A methionine in the C-terminal half of calglandulin, the target of this study, marked the place where both helices of a 71-residue minibinder met the same target side chain. Around it lay a broad hydrophobic surface bordered by charged residues.

Target sequence: MAHRFTPEQLVEYKEAFSLFDKDGDGAVTTAELGIVLRSLGHNPTEVQLQAIVQDVDANHSGKVDFNEFLVLVAKNTKSYEEEEEEIREAFRVFDKNGNGYITVGELRHVMTNLGEKLTDEEVDQMIKDADLDGDGKVNYEEFVQVMTEK

Starting binder sequence: SEERRRQRAEVRAQYNSYLQKFADLALELQKELEEAKGDDEKAKEIKEFIALTLKVMRFIKLIKAFMLKQL

Co-folded model of the target and the binder:
Amino acid sequence: MAHRFTPEQLVEYKEAFSLFDKDGDGAVTTAELGIVLRSLGHNPTEVQLQAIVQDVDANHSGKVDFNEFLVLVAKNTKSYEEEEEEIREAFRVFDKNGNGYITVGELRHVMTNLGEKLTDEEVDQMIKDADLDGDGKVNYEEFVQVMTEK
Amino acid sequence: SEERRRQRAEVRAQYNSYLQKFADLALELQKELEEAKGDDEKAKEIKEFIALTLKVMRFIKLIKAFMLKQL
């Protein structure tokens, strides 16, 4: 299966890959590959991941460079339904009441559980960035509609 | 326009900074998971934190993509 990635997709994949390239050497370890894929919304099983590693690391270097990463992403394309479900699961992490909205309080609560990597000001700004209506909340359905238009 | 390009660059830098913090956490947790071999209860707990961290990153990426689409 041959895939062509848009320039926009290539930027996003490069940014995602770079987040995990600690040494800045253009590669991630095969042990880290699973979390890199999951950060992009892929959900390989352990069997699938083992097969992916064997395919891209045929020389047994223990490392996967960006070009090899692109090949494996192209082979493991997600359906629209799989992507939407991943977004819903991520949204549900914050939306405790299941009402389709995420408040500043809900977002801050999750961030605290992960060690407060963002300041209160950064959390507030993130909600403000995503608040189309100015009501202090993030609306999942508005995101889906904006992301699927044009 | 030059102003739109500047704004998009700022959004990318800001959101990539947020994402880097959680990527670093996910990598730390992956190391802890490898060190927890033989302790199934601890390994399960670490896997749950990894999953949560990755879902938070997915959420942040969604807001980033939304912001860039508006600009």
């Amino acid at each position: 299966m041959a895939h062509r990635f848009t320039p926009e997709q290539l930027v996003e994949y490069k940014e995602a890959f770079s987040l995990f390239d600690k040494d800045g050497d253009g590669a991630v370890t095969t042990a880290e590959l699973g979390i890199v894929l999951r950060s992009l919304g892929h959900n390989p099983t352990e069997v699938q991941l083992q097969a992916i590693v064997q395919d891209v690391d045929a020389n047994h270097s223990g490392k996967v460079d960006f070009n090899e990463f692109l090949v494996l992403v192209a082979k493991n394309t997600k359906s629209y339904e799989e992507e939407e479900e991943e977004i819903r699961e991520a949204f549900r992490v914050f939306d405790k009441n299941g009402n389709g909205y995420i408040t500043v309080g809900e977002l801050r609560h999750v961030m605290t559980n992960l060690g407060e990597k963002l300041t209160d000001e950064e959390v507030d700004q993130m909600i403000k960035d995503a608040d189309l209506d100015g009501d202090g909340k993030v609306n999942y359905e508005e995101f889906v509609q904006v992301m699927t238009e044009k | 326009s030059e102003e739109r390009r500047r704004q998009r660059a700022e959004v990318r830098a800001q959101y990539n900074s947020y994402l880097q913090k959680f990527a670093d956490l996910a990598l730390e947790l992956q190391k802890e998971l490898e060190e927890a071999k033989g302790d199934d209860e601890k390994a399960k707990e670490i896997k749950e934190f990894i999953a949560l961290t990755l879902k938070v990153m997915r959420f942040i990426k969604l807001i980033k993509a939304f912001m860039l689409k508006q600009l």

All structures and binding effects described here were computed, and none was measured. In the starting model, Tyr15 and Tyr18 of binder helix 1 and Ile60 and Ile63 of helix 2 surrounded that methionine, target Met126. Each round applied replacements to the working design, the best binder so far, and was judged against it. Below, replaced residues always belong to the binder and their contact partners to the target.

## Round 1: K69Q

K69Q was predicted to be neutral. Near the end of helix 2, lysine had rested against Val146, whereas glutamine only grazed Val146 and Met147. This peripheral contact apparently contributed little, and Lys69 stayed.

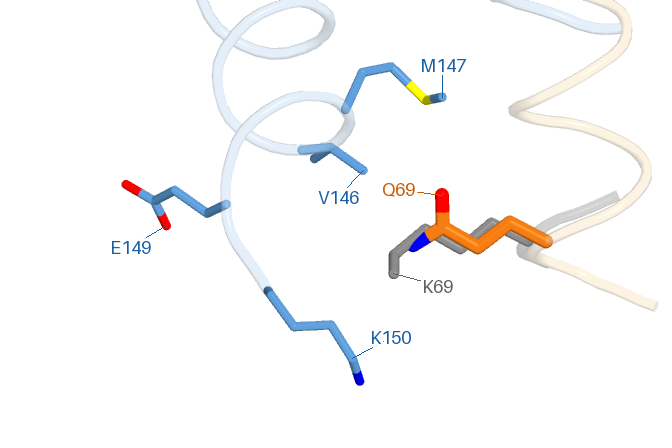
K69Q beside Val146 and Met147, with the old side chain in gray, the new one in orange and target residues in blue. These views use one predicted model apiece and draw its polar contacts as dashes; the text counts only contacts that most of the models share.

## Round 2: Y18H

Y18H left predicted binding essentially unchanged and was not adopted. Histidine lay against Leu118, Glu122 and Met126 just as tyrosine had, suggesting that a smaller ring could serve this part of helix 1.

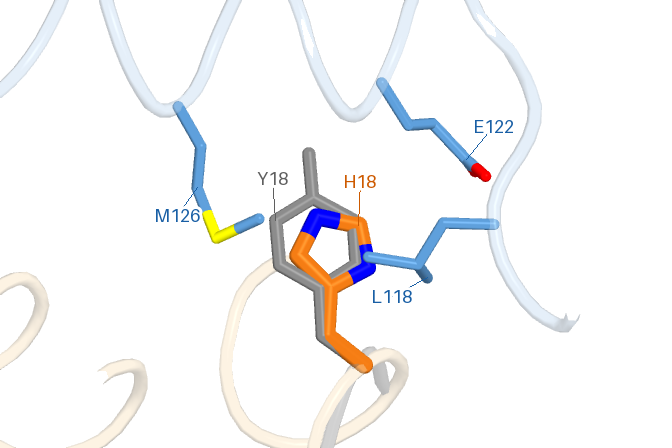
Y18H with Leu118, Glu122 and Met126.

## Round 3: R58L

R58L ranked level with the working design. The helix 2 arginine had been close to the like-charged Lys78, while leucine packed against Ala90. Removing a possible repulsion brought no net gain, and Arg58 remained.

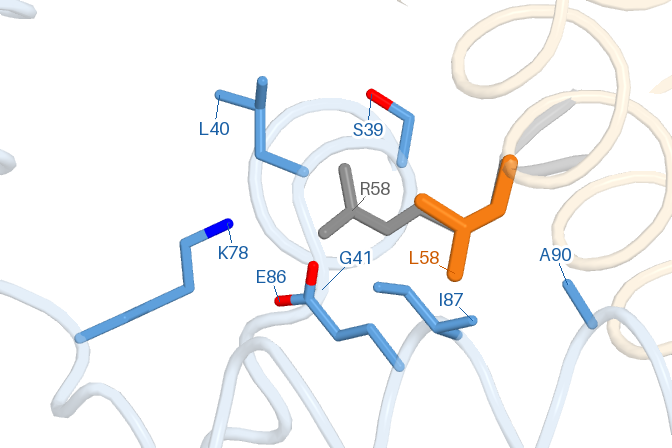
R58L near Lys78 and Ala90.

## Round 4: F22R

F22R was predicted to impair binding and was discarded. From helix 1, phenylalanine had nestled among Met111, Leu114, Lys117 and Leu118; arginine made only glancing contact there. A charged group was probably ill suited to this largely nonpolar patch.

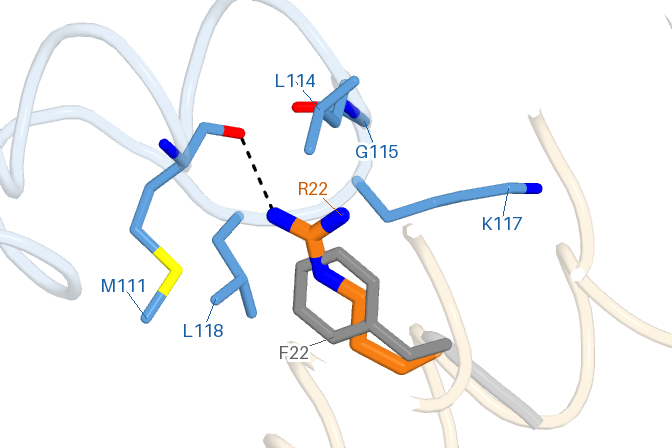
F22R among Met111, Leu114, Lys117 and Leu118.

## Round 5: Q20M

Q20M was computed to be neutral. Methionine preserved the packing of this helix 1 position against target Leu19 but lost the hydrogen bond to its backbone. That bond seemed dispensable, although Gln20 was retained.

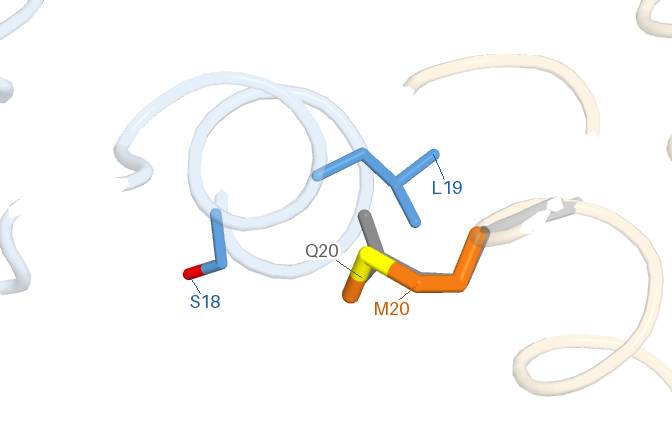
Q20M beside target Ser18 and Leu19.

## Round 6: L25F/L52R/K69E

L25F/L52R/K69E ranked about the same and was not carried forward. Phe25 kept the leucine's contacts with Leu114 and Lys117. Arg52, in helix 2, still touched Leu114 and also reached Val93, plausibly through its aliphatic stem, while Glu69 gave up the packing on Val146.

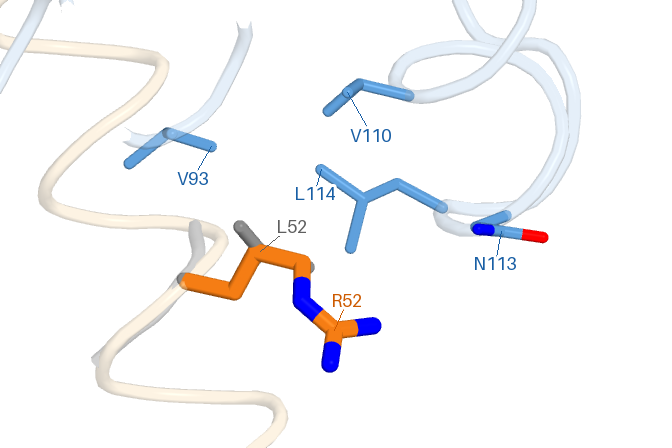
L52R with Val93 and Leu114.

## Round 7: Q30R/K31S/I50A

Q30R/K31S/I50A had no appreciable effect on predicted binding. Arg30 packed against Ala31 and Ile35, which glutamine had only brushed, and hydrogen-bonded to the Ala31 backbone. Ser31 removed a positive charge near target Lys22, and Ala50 lost faint contacts with Ile35 and Arg38. Gains and losses may have cancelled, and none of these replacements was kept.

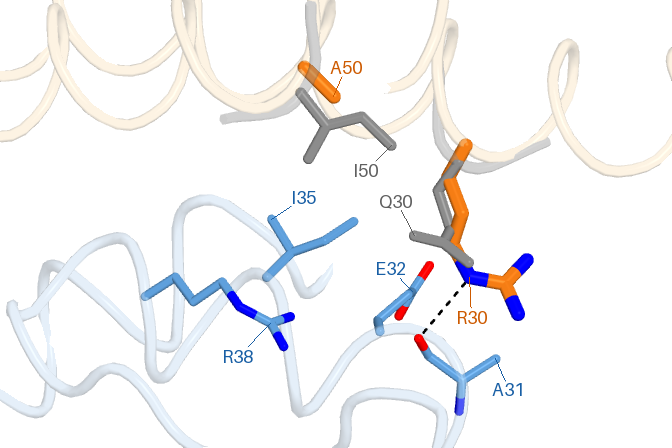
Q30R and I50A near Ala31, Ile35 and Arg38.

## Round 8: F22D

F22D was predicted to be strongly deleterious and was rejected. The complex could no longer be modelled with confidence, so the aspartate's contacts were unknown. Placing a short, charged side chain against Met111, Leu114 and Leu118 would presumably strip it of water while sacrificing the ring's packing.

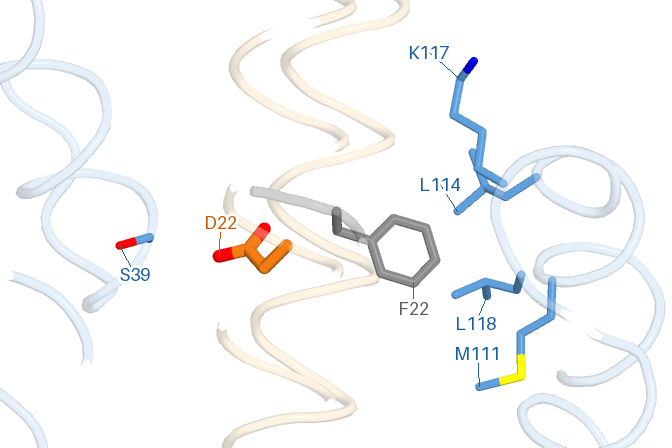
F22D with Met111, Leu114, Lys117 and Leu118.

## Round 9: L54A

L54A was predicted to improve binding and entered the working design. Leucine in helix 2 had pressed on Arg38 and Ser39, whereas alanine touched only Arg38. Meanwhile, binder Ala26 and Ile50 gained packing on Ile35, and binder Gln30 on Ala31. The smaller side chain may have let both helices settle against this part of the target.

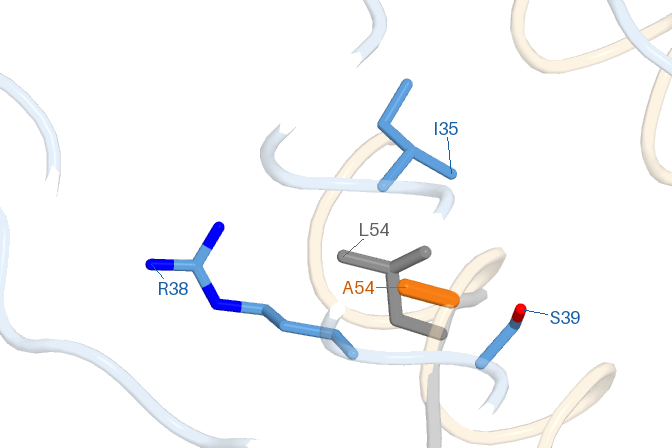
L54A beside Ile35, Arg38 and Ser39.

## Round 10: F22M

F22M was computed to be neutral, leaving the working design as it was. Methionine retained contact with Met111 and Lys117, though not Leu114 or Leu118. An uncharged, flexible side chain thus appeared acceptable where arginine and aspartate had been unfavorable.

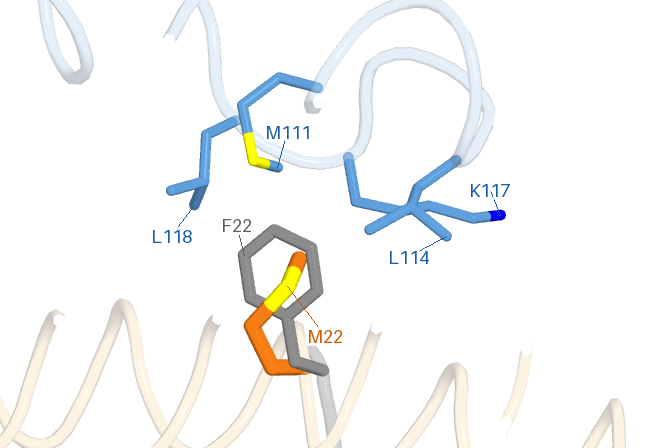
F22M among Met111, Leu114, Lys117 and Leu118.

## Round 11: F22H/L27R/K61F

F22H/L27R/K61F ranked better and became the working design. His22 kept only the ring's contact with Leu118. In helix 1, Arg27 exchanged the leucine's packing on Phe20 and Glu32 for a salt bridge to Glu32 and a hydrogen bond to the target Leu19 backbone. In helix 2, Lys61 had lain against Ser39 and Leu40, while Phe61 spread across Glu12, Ala16, Leu19 and Ser39. Charge pairing and broader packing were both plausible causes, but no replacement could be credited individually.

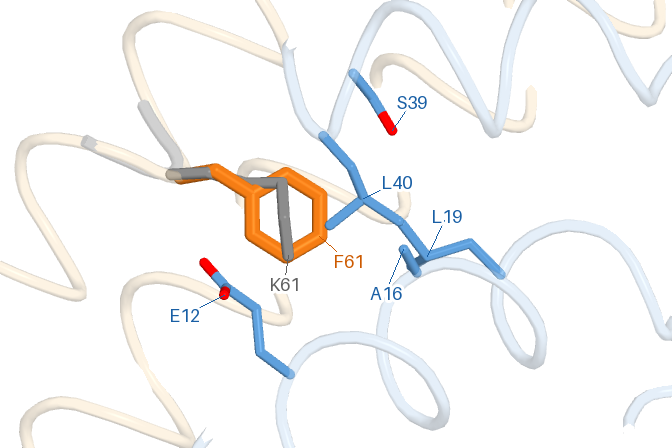
K61F with target Glu12, Ala16, Leu19, Ser39 and Leu40.

## Round 12: L25E/M57K/I63V

L25E/M57K/I63V was computed to be highly unfavorable and was dropped. No reliable binding geometry emerged. Previously, Leu25 had contacted Leu114 and Lys117, Met57 had contacted Phe20 and Ser39, and Ile63 had contacted Ala130 and Phe143. Introducing charges at the hydrophobic positions 25 and 57 was a likely cause, although the individual effects were not separated.

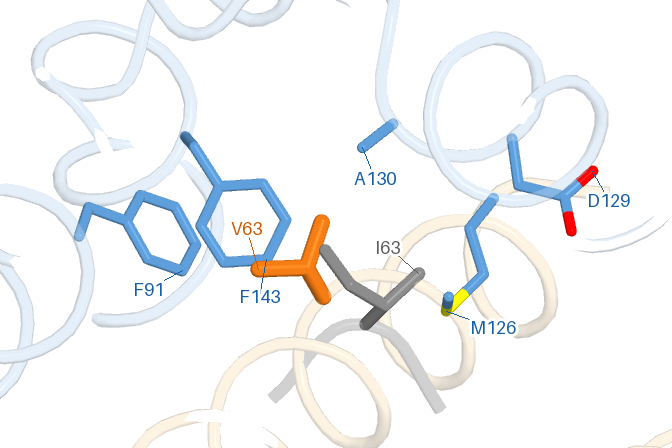
I63V near Ala130 and Phe143, with the variant laid onto the earlier design's pose.

## Round 13: Q20N

Q20N was predicted to be neutral and was not retained. The shorter amide still packed on target Leu19 but lost the backbone hydrogen bond, as methionine had, again suggesting that the bond mattered little.

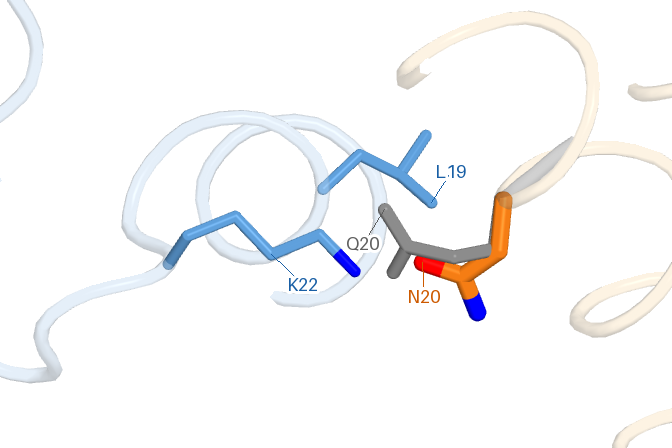
Q20N beside target Leu19 and Lys22.

## Round 14: Q30L

Q30L was predicted to be beneficial and joined the working design. Glutamine had hydrogen-bonded to the Ala31 backbone and touched Ile35. Leucine gave up that bond and packed across Ala31, Glu32 and Ile35. Nonpolar coverage from helix 1 was apparently worth more here than the hydrogen bond, which arginine had also offered in round 7.

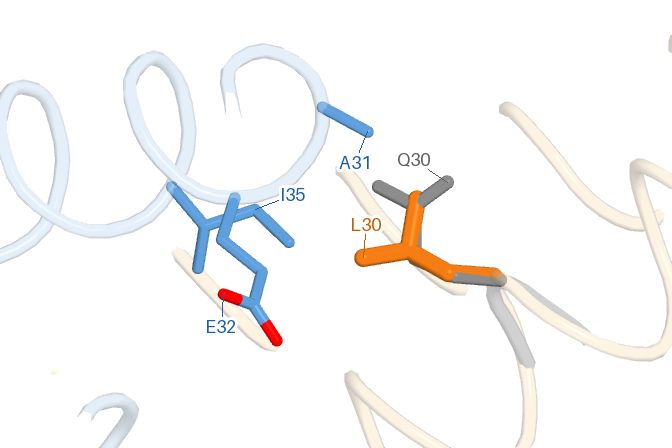
Q30L against Ala31, Glu32 and Ile35.

## Round 15: A65R

A65R ranked no differently, so Ala65 stayed in helix 2. Alanine had scarcely reached Glu12 and Met147, whereas arginine formed salt bridges with Glu12 and Glu83 and packed on Met147. Binder Arg12, however, lost its salt bridge to Glu15, which may have offset the gain.

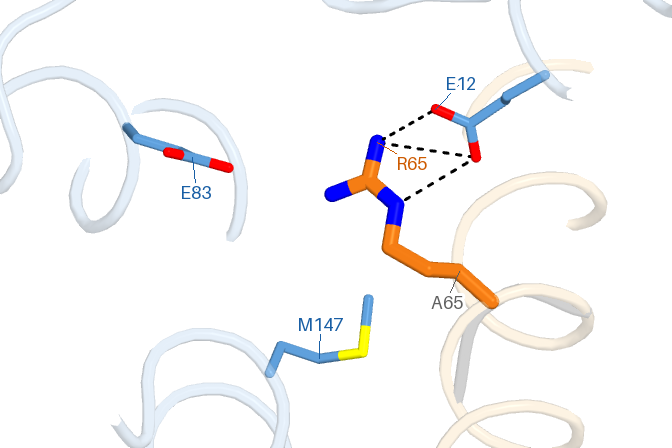
A65R with Glu12, Glu83 and Met147.

## Round 16: Q14I/K55E/I63V

Q14I/K55E/I63V was computed to be neutral and was set aside. Ile14 lost the glutamine's marginal contact with Gln125. Glu55 still packed on Val93, as lysine had, and added a salt bridge to Arg38. Val63 kept Ala130 but no longer reached Phe91 or Phe143. Its tolerance here pointed toward the charged replacements as the likelier problem in round 12.

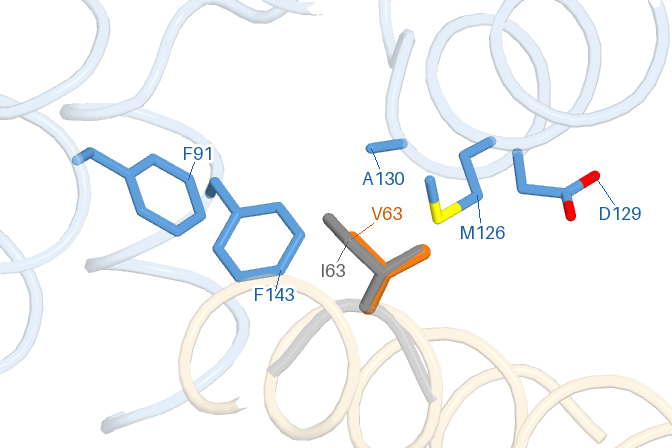
I63V near Phe91, Ala130 and Phe143.

## Round 17: Y18H

Y18H, now tested in the updated working design, was again predicted to be neutral. Histidine reproduced the tyrosine's contacts with Leu118, Glu122 and Met126, implying no special need for the hydroxyl group. Tyr18 remained.

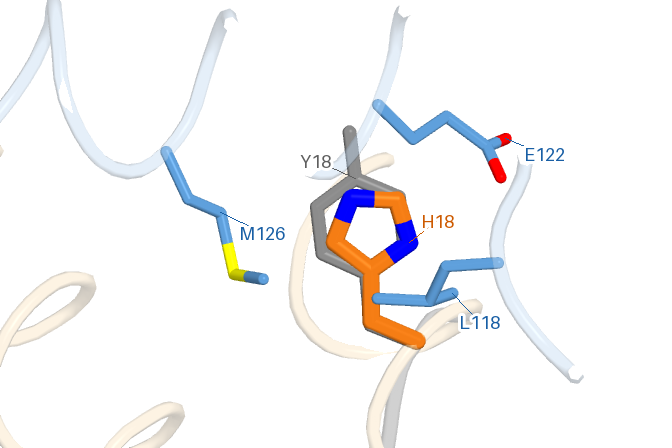
Y18H against Leu118, Glu122 and Met126.

## Round 18: R27Q/L52K/V56M

R27Q/L52K/V56M ranked worse and was rejected. Gln27 made hydrogen bonds to target Lys22, Glu32 and the Phe20 backbone in place of the salt bridge to Glu32. Lys52 kept Leu114 but lost Val110, and in the same helix Met56 kept Met111 and Leu114 but lost Phe94. Either the missing charge pair or the reduced hydrophobic packing could have been responsible.

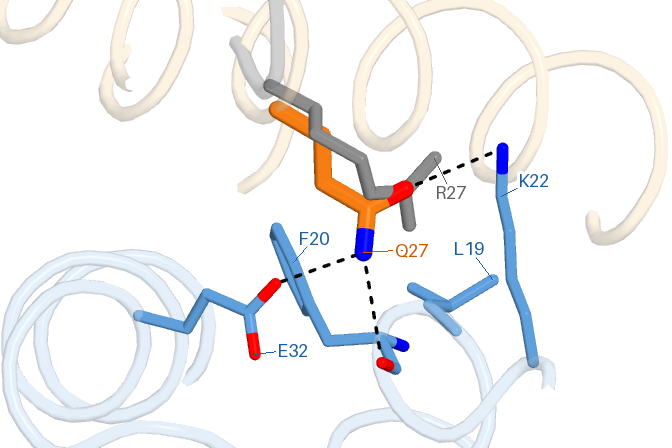
R27Q with target Leu19, Phe20, Lys22 and Glu32.

## The resulting design and the target's preferences

The best design carried F22H/L27R/Q30L/L54A/K61F. It ranked far better than the starting binder, and its interface was predicted with confidence.

Final binder sequence: SEERRRQRAEVRAQYNSYLQKHADLARELLKELEEAKGDDEKAKEIKEFIALTAKVMRFIFLIKAFMLKQL

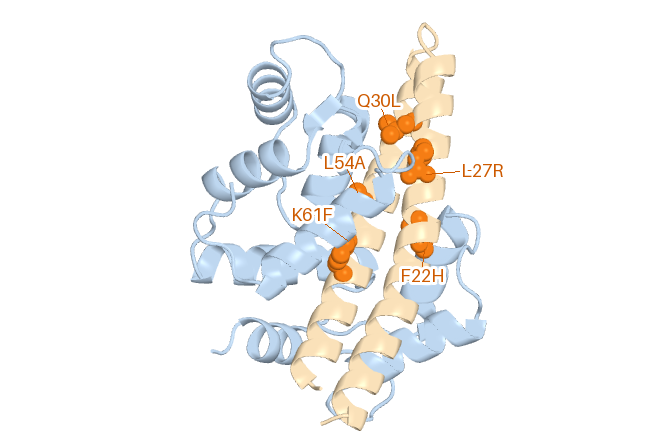
The final complex, with the target in pale blue, the binder in pale orange and side chains that differ from the start as orange spheres.

The predictions favored a hydrophobic face along binder helix 2. Val56, Phe59, Leu62, Ile63 and Phe66 covered a target surface that included Phe91, Phe94, Met111 and Phe143, while binder Met57 and Phe61 met target Phe20 and Leu19, respectively. Most of these positions were never varied alone, so their importance was inferred chiefly from contacts. On helix 1, the models accepted either ring tested at position 18 against target Met126, and uncharged side chains at 22 and 25 near target Leu114 and Leu118.

The clearest predicted gains came from a small residue at binder position 54 and a leucine at 30, both associated with added packing around target Ala31 and Ile35. Arginine at 27, paired with target Glu32, and phenylalanine at 61 were favored as part of a combination. Binder positions 20, 65 and 69 appeared permissive, and extra salt bridges did not by themselves secure a better ranking. Above all, the predictions argued against charge at position 22 and, less certainly, against charge at 25 and 57 or the joint loss of Arg27, Leu52 and Val56.